Biochemist: The target is a DUF306 domain-containing protein from Paracoccaceae: MKRPLLACLILLAACQSDGPTLAQEWVLQAKGARPVTLDLREPGRAAGQAPCNRWFATVEGTLPAFRLSGIGATRMACPDLAAETAFLATLSRVTRAQVQEGMLVLEGPGGEMLQFLPKTP

The starting nanobody, numbered sequentially along its chain, is: QVQLVESGGGSVQAGGSLRLSCAASGSISSINAMAWFRQAPGKGREGVAVIEVAIKYADAVKGRFTISQDNAKNTLYLQMNSLKPEDTAMYYCAAAKDFVVNNFALLRRKIDYWGQGTQVTVSS

Structure prediction before any mutation:
């Protein structure tokens, strides 16, 4: 039957990861000139570049549940600190993640979304 | 001094699509958030979508509208799909110097610049 076989092939292809996977580097799609990044290549860990500082956290949950705990950052002052504070605060509220059409979307309970594209398409 | 000029409004039938544009000029480097608001006759001005470090949509438009921007052209967009008669309103581009929380009521109070608006009319 074509539909069951196609569904199995789709699932196997997704497991084979020919498309986007969570475990890669991501770039935030936001207003601003500087790249803001999220690196998920190490299991259970998140790290990246915030507007001013490097940041890091522990990843918890199984998709679509996704939470960052222990969020820390280096302490460099720069003109973009307000944007960094907003980014890190939003990260602390994220409860869900999904990959849609090559884009990673992190969502908080208030409906705010952080949208990321692969750093290297 | 920032100027915001909307375009792309018009009349469409329910189920149709429109794309709004907002050209920003002037001291735009001071802007940290941009948004679309709308106002139906006799109603208050309500938030539709905002983009800053994060994106947020009003519940009524989530899944149908997409906010985006082209930083090279200093232009904000609102793609409006699956339009409903309830979407009929004057649509305003808005910009804020300060970062705002993802609360449209607070955002509205912090808007520093408003456009003149562009009318969207959706007929059934």
């Amino acid at each position: 039957m074509k539909r069951p076989l196609l569904a199995c092939l789709i699932l196997l292809a997704a497991c084979q990861s020919d498309g986007p996977t969570l475990a890669q580097e991501w770039v935030l799609q936001a207003k601003g000139a500087r790249p803001v990044t999220l690196d998920l290549r190490e299991p259970g860990r998140a790290a990246g570049q915030a507007p001013c500082n490097r940041w890091f956290a522990t990843v918890e949950g199984t998709l679509p549940a996704f939470r960052l705990s222990g969020i820390g950052a280096t302490r460099m002052a720069c003109p973009d600190l307000a944007a960094e504070t907003a980014f890190l605060a939003t990260l602390s509220r994220v409860t869900r993640a999904q990959v849609q059409e090559g884009m990673l979307v992190l969502e908080g309970p208030g409906g705010e979304m952080l949208q990321f594209l692969p750093k290297t398409p | 001094q920032v100027q915001l000029v909307e375009s792309g409004g018009g009349s469409v039938q329910a189920g149709g699509s429109l794309r709004l544009s907002c050209a920003a000029s002037g001291s735009i480097s001071s802007i940290n958030a941009m948004a679309w608001f709308r106002q139906a006759p006799g109603k208050g001005r309500e938030g539709v979508a905002v983009i800053e470090v994060a994106i947020k949509y009003a519940d009524a438009v989530k899944g149908r509208f997409t906010i985006s921007q082209d930083n090279a052209k200093n232009t904000l967009y609102l793609q409006m799909n699956s339009l409903k008669p309830e979407d009929t309103a004057m649509y305003y581009c808005a910009a804020a110097k300060d970062f705002v929380v993802n609360n449209f009521a607070l955002l509205r109070r912090k808007i520093d610049y408003w456009g003149q608006g562009t009318q969207v009319t959706v007929s059934s």

Structural biologist: All structures and binding changes here are computational predictions rather than measurements.

Biochemist: What is your verdict on E52I/A54W/I55L: a help, a hindrance, or neither?

Structural biologist: A large predicted hindrance. In the binder's CDR2, Glu52 and Ile55 originally form backbone hydrogen bonds with target Lys31 and Met113. The candidate cannot be placed reliably, perhaps because tryptophan crowds the site between them.

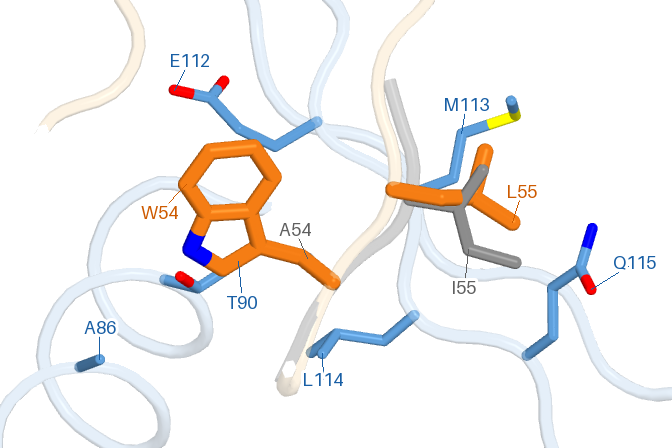
I55L and A54W near target Thr90, Met113 and Gln115, with old side chains gray, new ones orange and target residues blue. Only one of the repeated predictions is pictured each time, with dashes for its possible hydrogen bonds; the text goes by what most predictions agree on, which may be fewer bonds.

Biochemist: Rate M34L/A54P/Y57R as positive, negative, or null for affinity.

Structural biologist: Strongly negative, as modelled. No dependable binding arrangement emerges. The binder gives up Tyr57, which rests against target Met113, and proline may distort the CDR2 backbone.

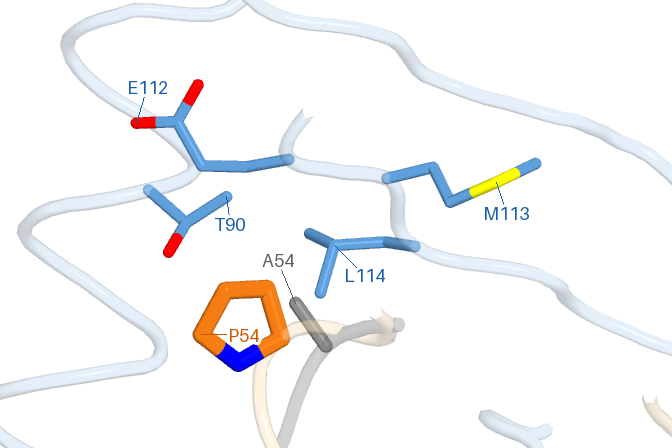
A54P near target Thr90, Glu112 and Leu114.

Biochemist: How does I55L/Y57I/V101P affect affinity?

Structural biologist: Predicted affinity decreases. Binder Leu55 keeps the backbone bond to target Met113, but Ile57 only grazes that methionine, suggesting the aromatic ring covers it better. CDR3 position 101 has no lasting contact either way.

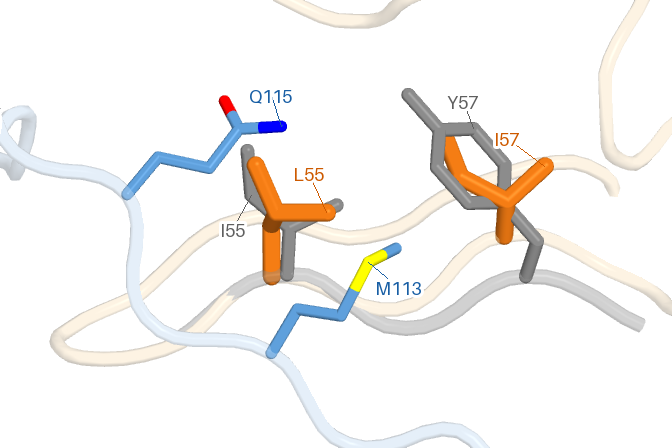
I55L and Y57I beside target Met113 and Gln115.

Biochemist: Is N32Y/A54I/N102Y neutral for binding?

Structural biologist: No, it's predicted to be detrimental. Binder Ile54 gains packing against target Ala86, Thr90 and Glu112, but binder Val53 shifts from target Ala86 to Leu28, and binder Lys56 loses its hydrogen bond to target Gly110. The added bulk may displace its neighbours.

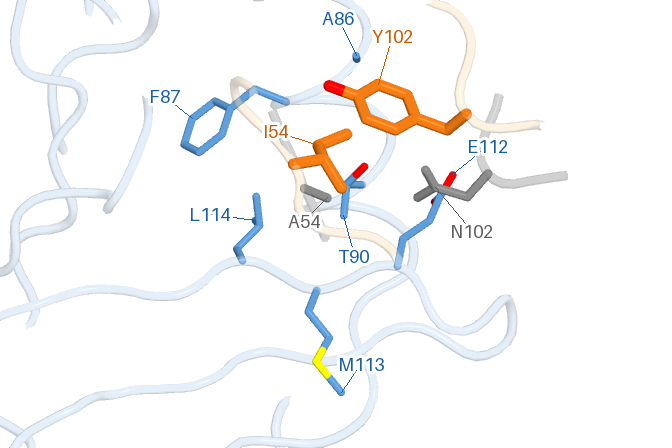
A54I and N102Y with target Ala86, Thr90 and Glu112.

Biochemist: Is E52M/Y57V/F99L an upgrade or a downgrade?

Structural biologist: A predicted downgrade. Binder Met52 keeps the backbone bond, and Leu99 in CDR3 meets the target's helical Ala82 and Ala83, as phenylalanine does. Binder Val57 loses target Met113, again implicating the missing ring.

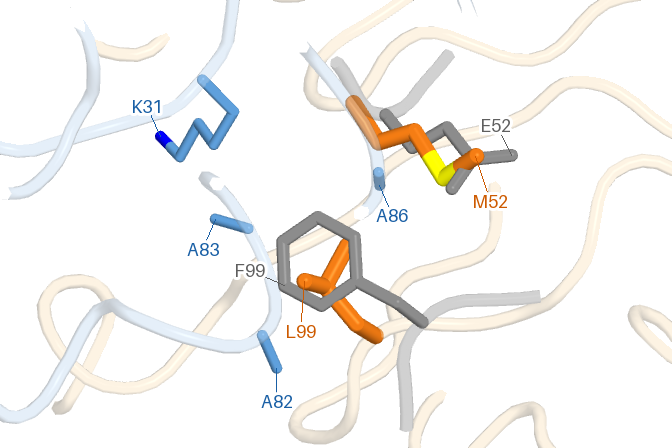
F99L and E52M with target Lys31, Ala82 and Ala83.

Biochemist: Does I31Y/E52D/K56S help or hinder binding?

Structural biologist: It's expected to hinder greatly. Binder Ile31 and Glu52 originally engage target Lys31, while binder Lys56 reaches the backbone of target Gly110. Serine may be too short for that, but without a credible complex the cause is unclear.

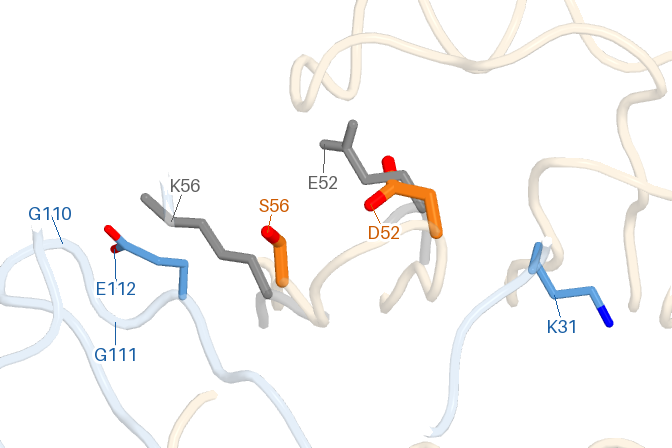
E52D and K56S with target Lys31 and Gly110.

Biochemist: How would you rate N32E/F99V/N103D for affinity?

Structural biologist: Positive, by prediction, so it becomes the baseline. In CDR1, Asn32 only skims target Lys31, whereas Glu32 forms a salt bridge with target Arg34, despite the target's like-charged Asp80 nearby. Binder Val99 still meets target Ala83, and binder Asp103 has no stable partner. No substitution can take sole credit.

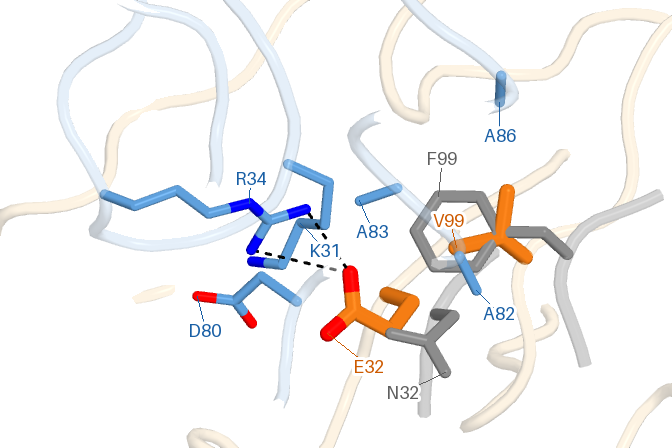
F99V and N32E with target Arg34, Asp80 and Ala83.

Biochemist: Evaluate E32R/I51N/E52N against that baseline.

Structural biologist: Computed affinity falls sharply. Binder Arg32 swaps the salt bridge with target Arg34 for one with Asp80. Meanwhile, binder Asn51 loses touch and Asn52 lacks the backbone bond to target Lys31, suggesting a loosened CDR2.

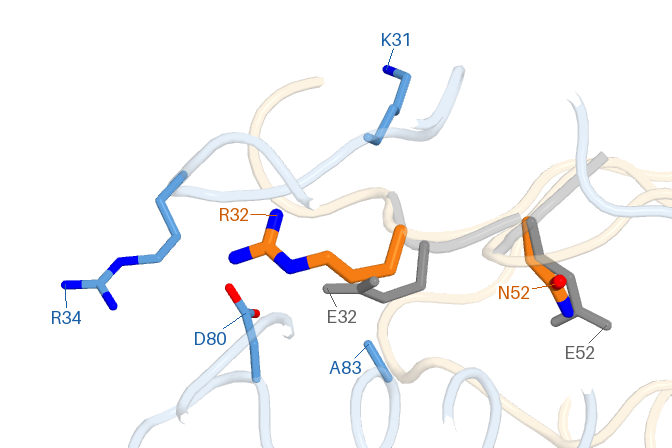
E32R and E52N with target Lys31, Arg34 and Asp80.

Biochemist: Is V53I/A54P/N102L a neutral change?

Structural biologist: No, it's modelled as highly detrimental. Baseline Val53 nestles against the target helix at Ala83, Ala86 and Phe87. This candidate finds no convincing fit, possibly because a larger residue followed by proline disturbs that seating.

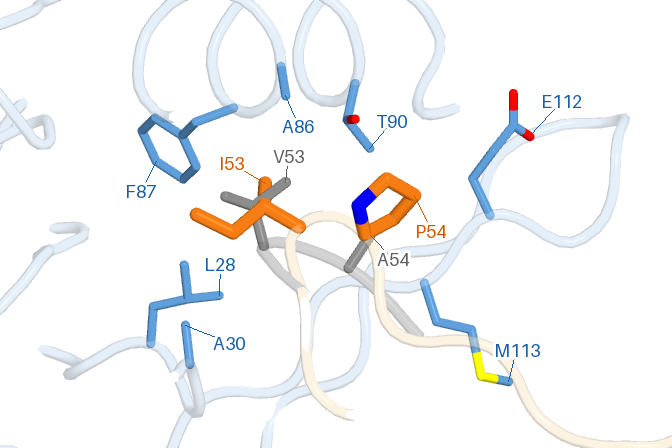
V53I and A54P near target Ala86, Phe87 and Thr90.

Biochemist: Upgrade or downgrade for V53W/A54M/N102Y?

Structural biologist: A major predicted downgrade. Binder Met54 and Tyr102 both pack against target Glu112, but binder Trp53 loses valine's helix contacts. Tryptophan is probably too large for that hydrophobic patch.

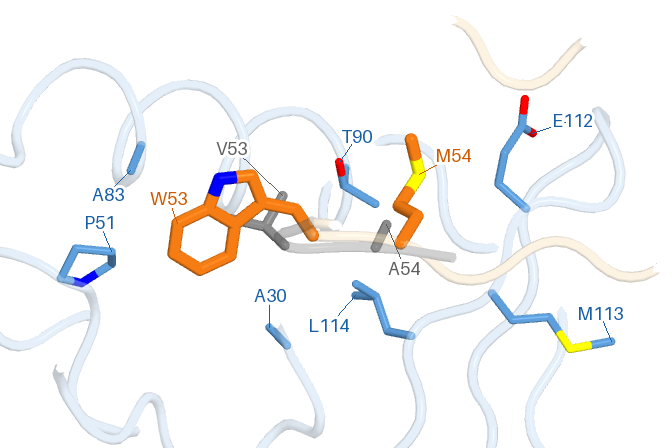
V53W and A54M near target Ala83, Thr90 and Glu112.

Biochemist: Your verdict on I51V/V53A/A54V?

Structural biologist: A severe hindrance to predicted binding. Binder Val51 and Val54 gain packing, yet Ala53 loses target Ala86 and Phe87, keeping only Ala83. Alanine seems too small there, and contacts gained elsewhere don't compensate.

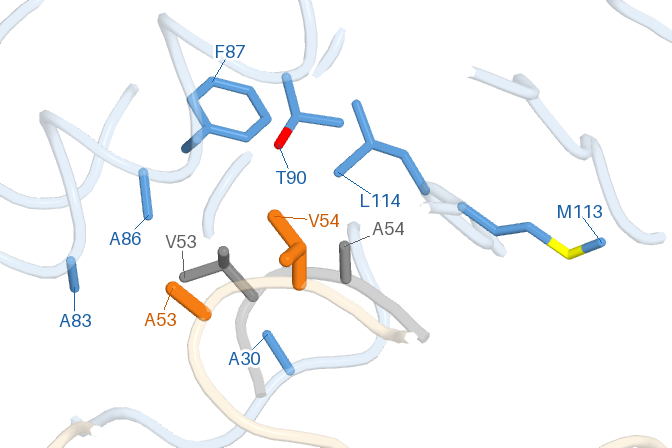
V53A and A54V near target Ala83, Ala86 and Phe87.

Biochemist: Is E32D/I55H/V99W positive, negative, or null?

Structural biologist: Very negative, as computed. Polar histidine replaces the binder isoleucine lying along the target strand at Met113 and Gln115, and tryptophan adds bulk beside the helix. Either might interfere, but no trustworthy arrangement shows how.

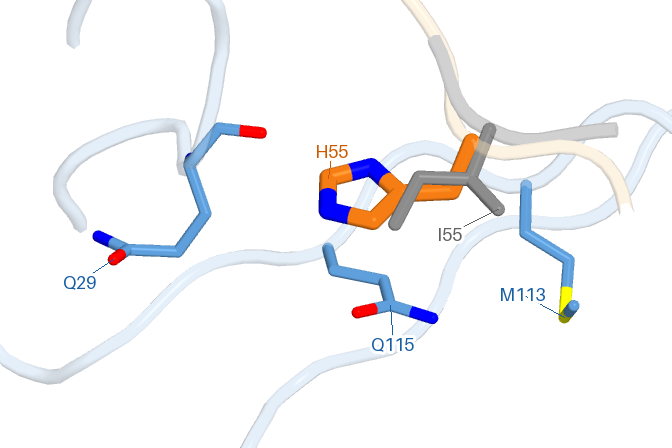
I55H beside target Gln29, Met113 and Gln115.

Biochemist: What does I31N/E52A/A54D do to affinity?

Structural biologist: Expected affinity drops steeply. The binder's placement becomes uncertain. Its Ala54 normally sits close to target Glu112 and Leu114, where aspartate could suffer both charge repulsion and poor hydration.

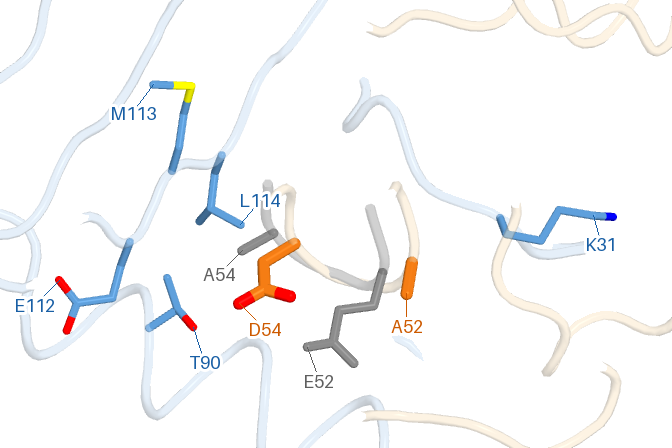
A54D and E52A with target Lys31, Glu112 and Leu114.

Biochemist: Is E32K/V99P/D103N neutral as far as binding goes?

Structural biologist: No, the prediction is unfavorable. Binder Lys32 loses the salt bridge to target Arg34, whose charge it now shares. Binder Pro99 leaves target Ala83 and binder Val53 leaves target Ala86, so less of the helix is covered.

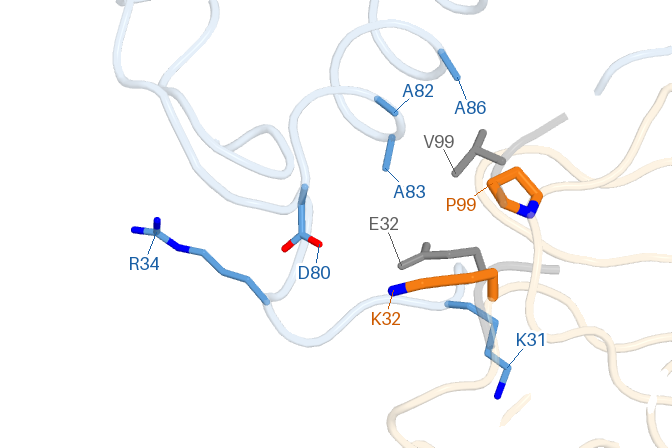
E32K and V99P with target Arg34, Ala83 and Ala86.

Biochemist: Would E32W/E52D/I55W be a step up or down?

Structural biologist: A step down in modelled binding. Both tryptophans add contacts, including hydrogen bonds to target Asp80 and Gln29, but binder Asp52 loses the backbone bond to target Lys31. That pairing may matter more than added surface.

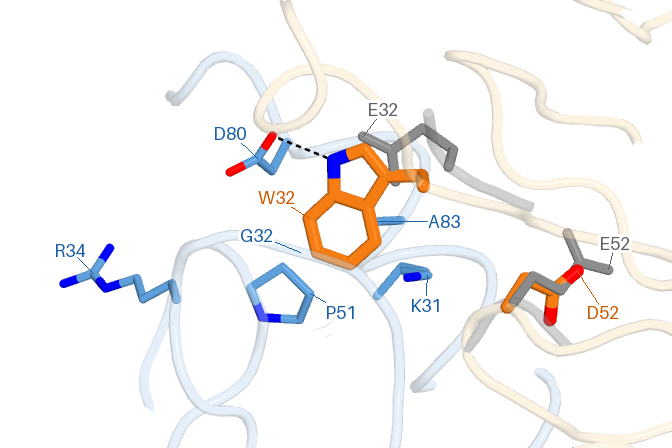
E32W and E52D with target Lys31, Pro51 and Asp80.

Biochemist: Is I31Q/M34E/V53I a help, a hindrance, or neither?

Structural biologist: A predicted hindrance. Binder Glu34 gains a salt bridge to target Lys31, but binder Gln31 only brushes that lysine. Binder Ile53 trades target Ala83 and Ala86 for Leu28, suggesting that even slight enlargement alters the fit.

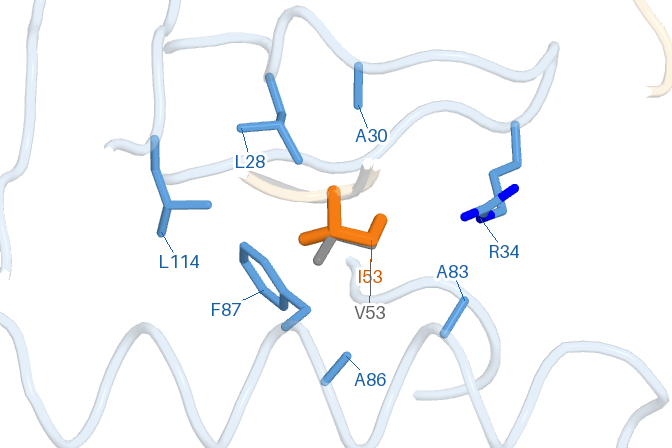
V53I among target Leu28, Ala83, Ala86 and Phe87.

Biochemist: Rate E32P/A96S/V100T for affinity.

Structural biologist: Positive in the predictions, making it the new baseline. Binder Pro32 gives up the salt bridge to target Arg34, while binder Ile28 and Ile51 gain a backbone hydrogen bond and packing, respectively, with target Lys31. CDR3's Ser96 and Thr100 make no persistent contact. Proline may shape CDR1 favorably, though its contribution isn't isolated.

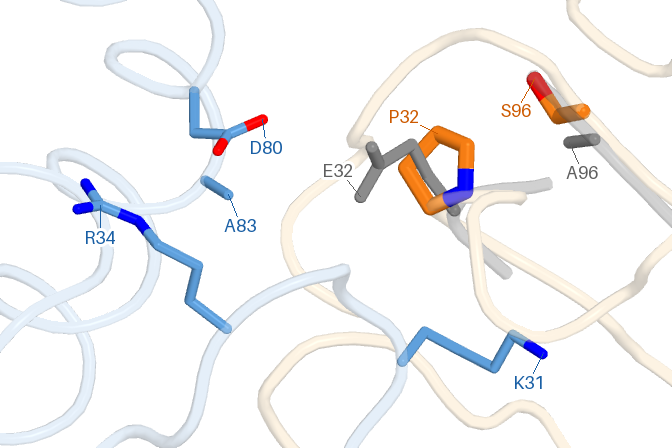
E32P and A96S with target Lys31, Arg34 and Asp80.

Biochemist: Which design is best overall?

Structural biologist: That one, carrying N32P/A96S/F99V/V100T/N103D relative to the start. Its predicted binding is far better than the starting nanobody's, with moderate confidence in the interface: QVQLVESGGGSVQAGGSLRLSCAASGSISSIPAMAWFRQAPGKGREGVAVIEVAIKYADAVKGRFTISQDNAKNTLYLQMNSLKPEDTAMYYCAASKDVTVNDFALLRRKIDYWGQGTQVTVSS

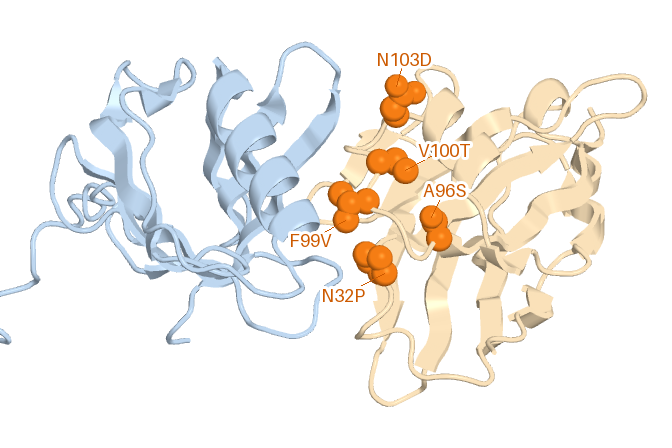
The final complex, with the target pale blue, the binder pale orange and side chains differing from the start as orange spheres.

Biochemist: What does this target want from a binder?

Structural biologist: The predictions favor an intact CDR2: backbone bonds from Glu52 and Ile55 to target Lys31 and Met113, a valine-sized hydrophobe at binder position 53 against the helix, a small alanine at 54, and aromatic Tyr57 over target Met113. Binder Lys56 and framework Lys62 supply polar links to target Gly110 and Glu107.

They also favor surrounding target Lys31 with binder Ile28, Met34, Ile51 and Gln69, and accept a compact binder Val99 against target Ala82 and Ala83. Proline or glutamate at binder position 32 accompanies improvement, so a salt bridge there appears optional.

Because substitutions come in groups, individual preferences remain inferences. Still, the predictions argue against resizing binder Val53, removing the ring at 57, disturbing the backbone pairing, or putting bulk, charge or proline at 54, even when new contacts appear.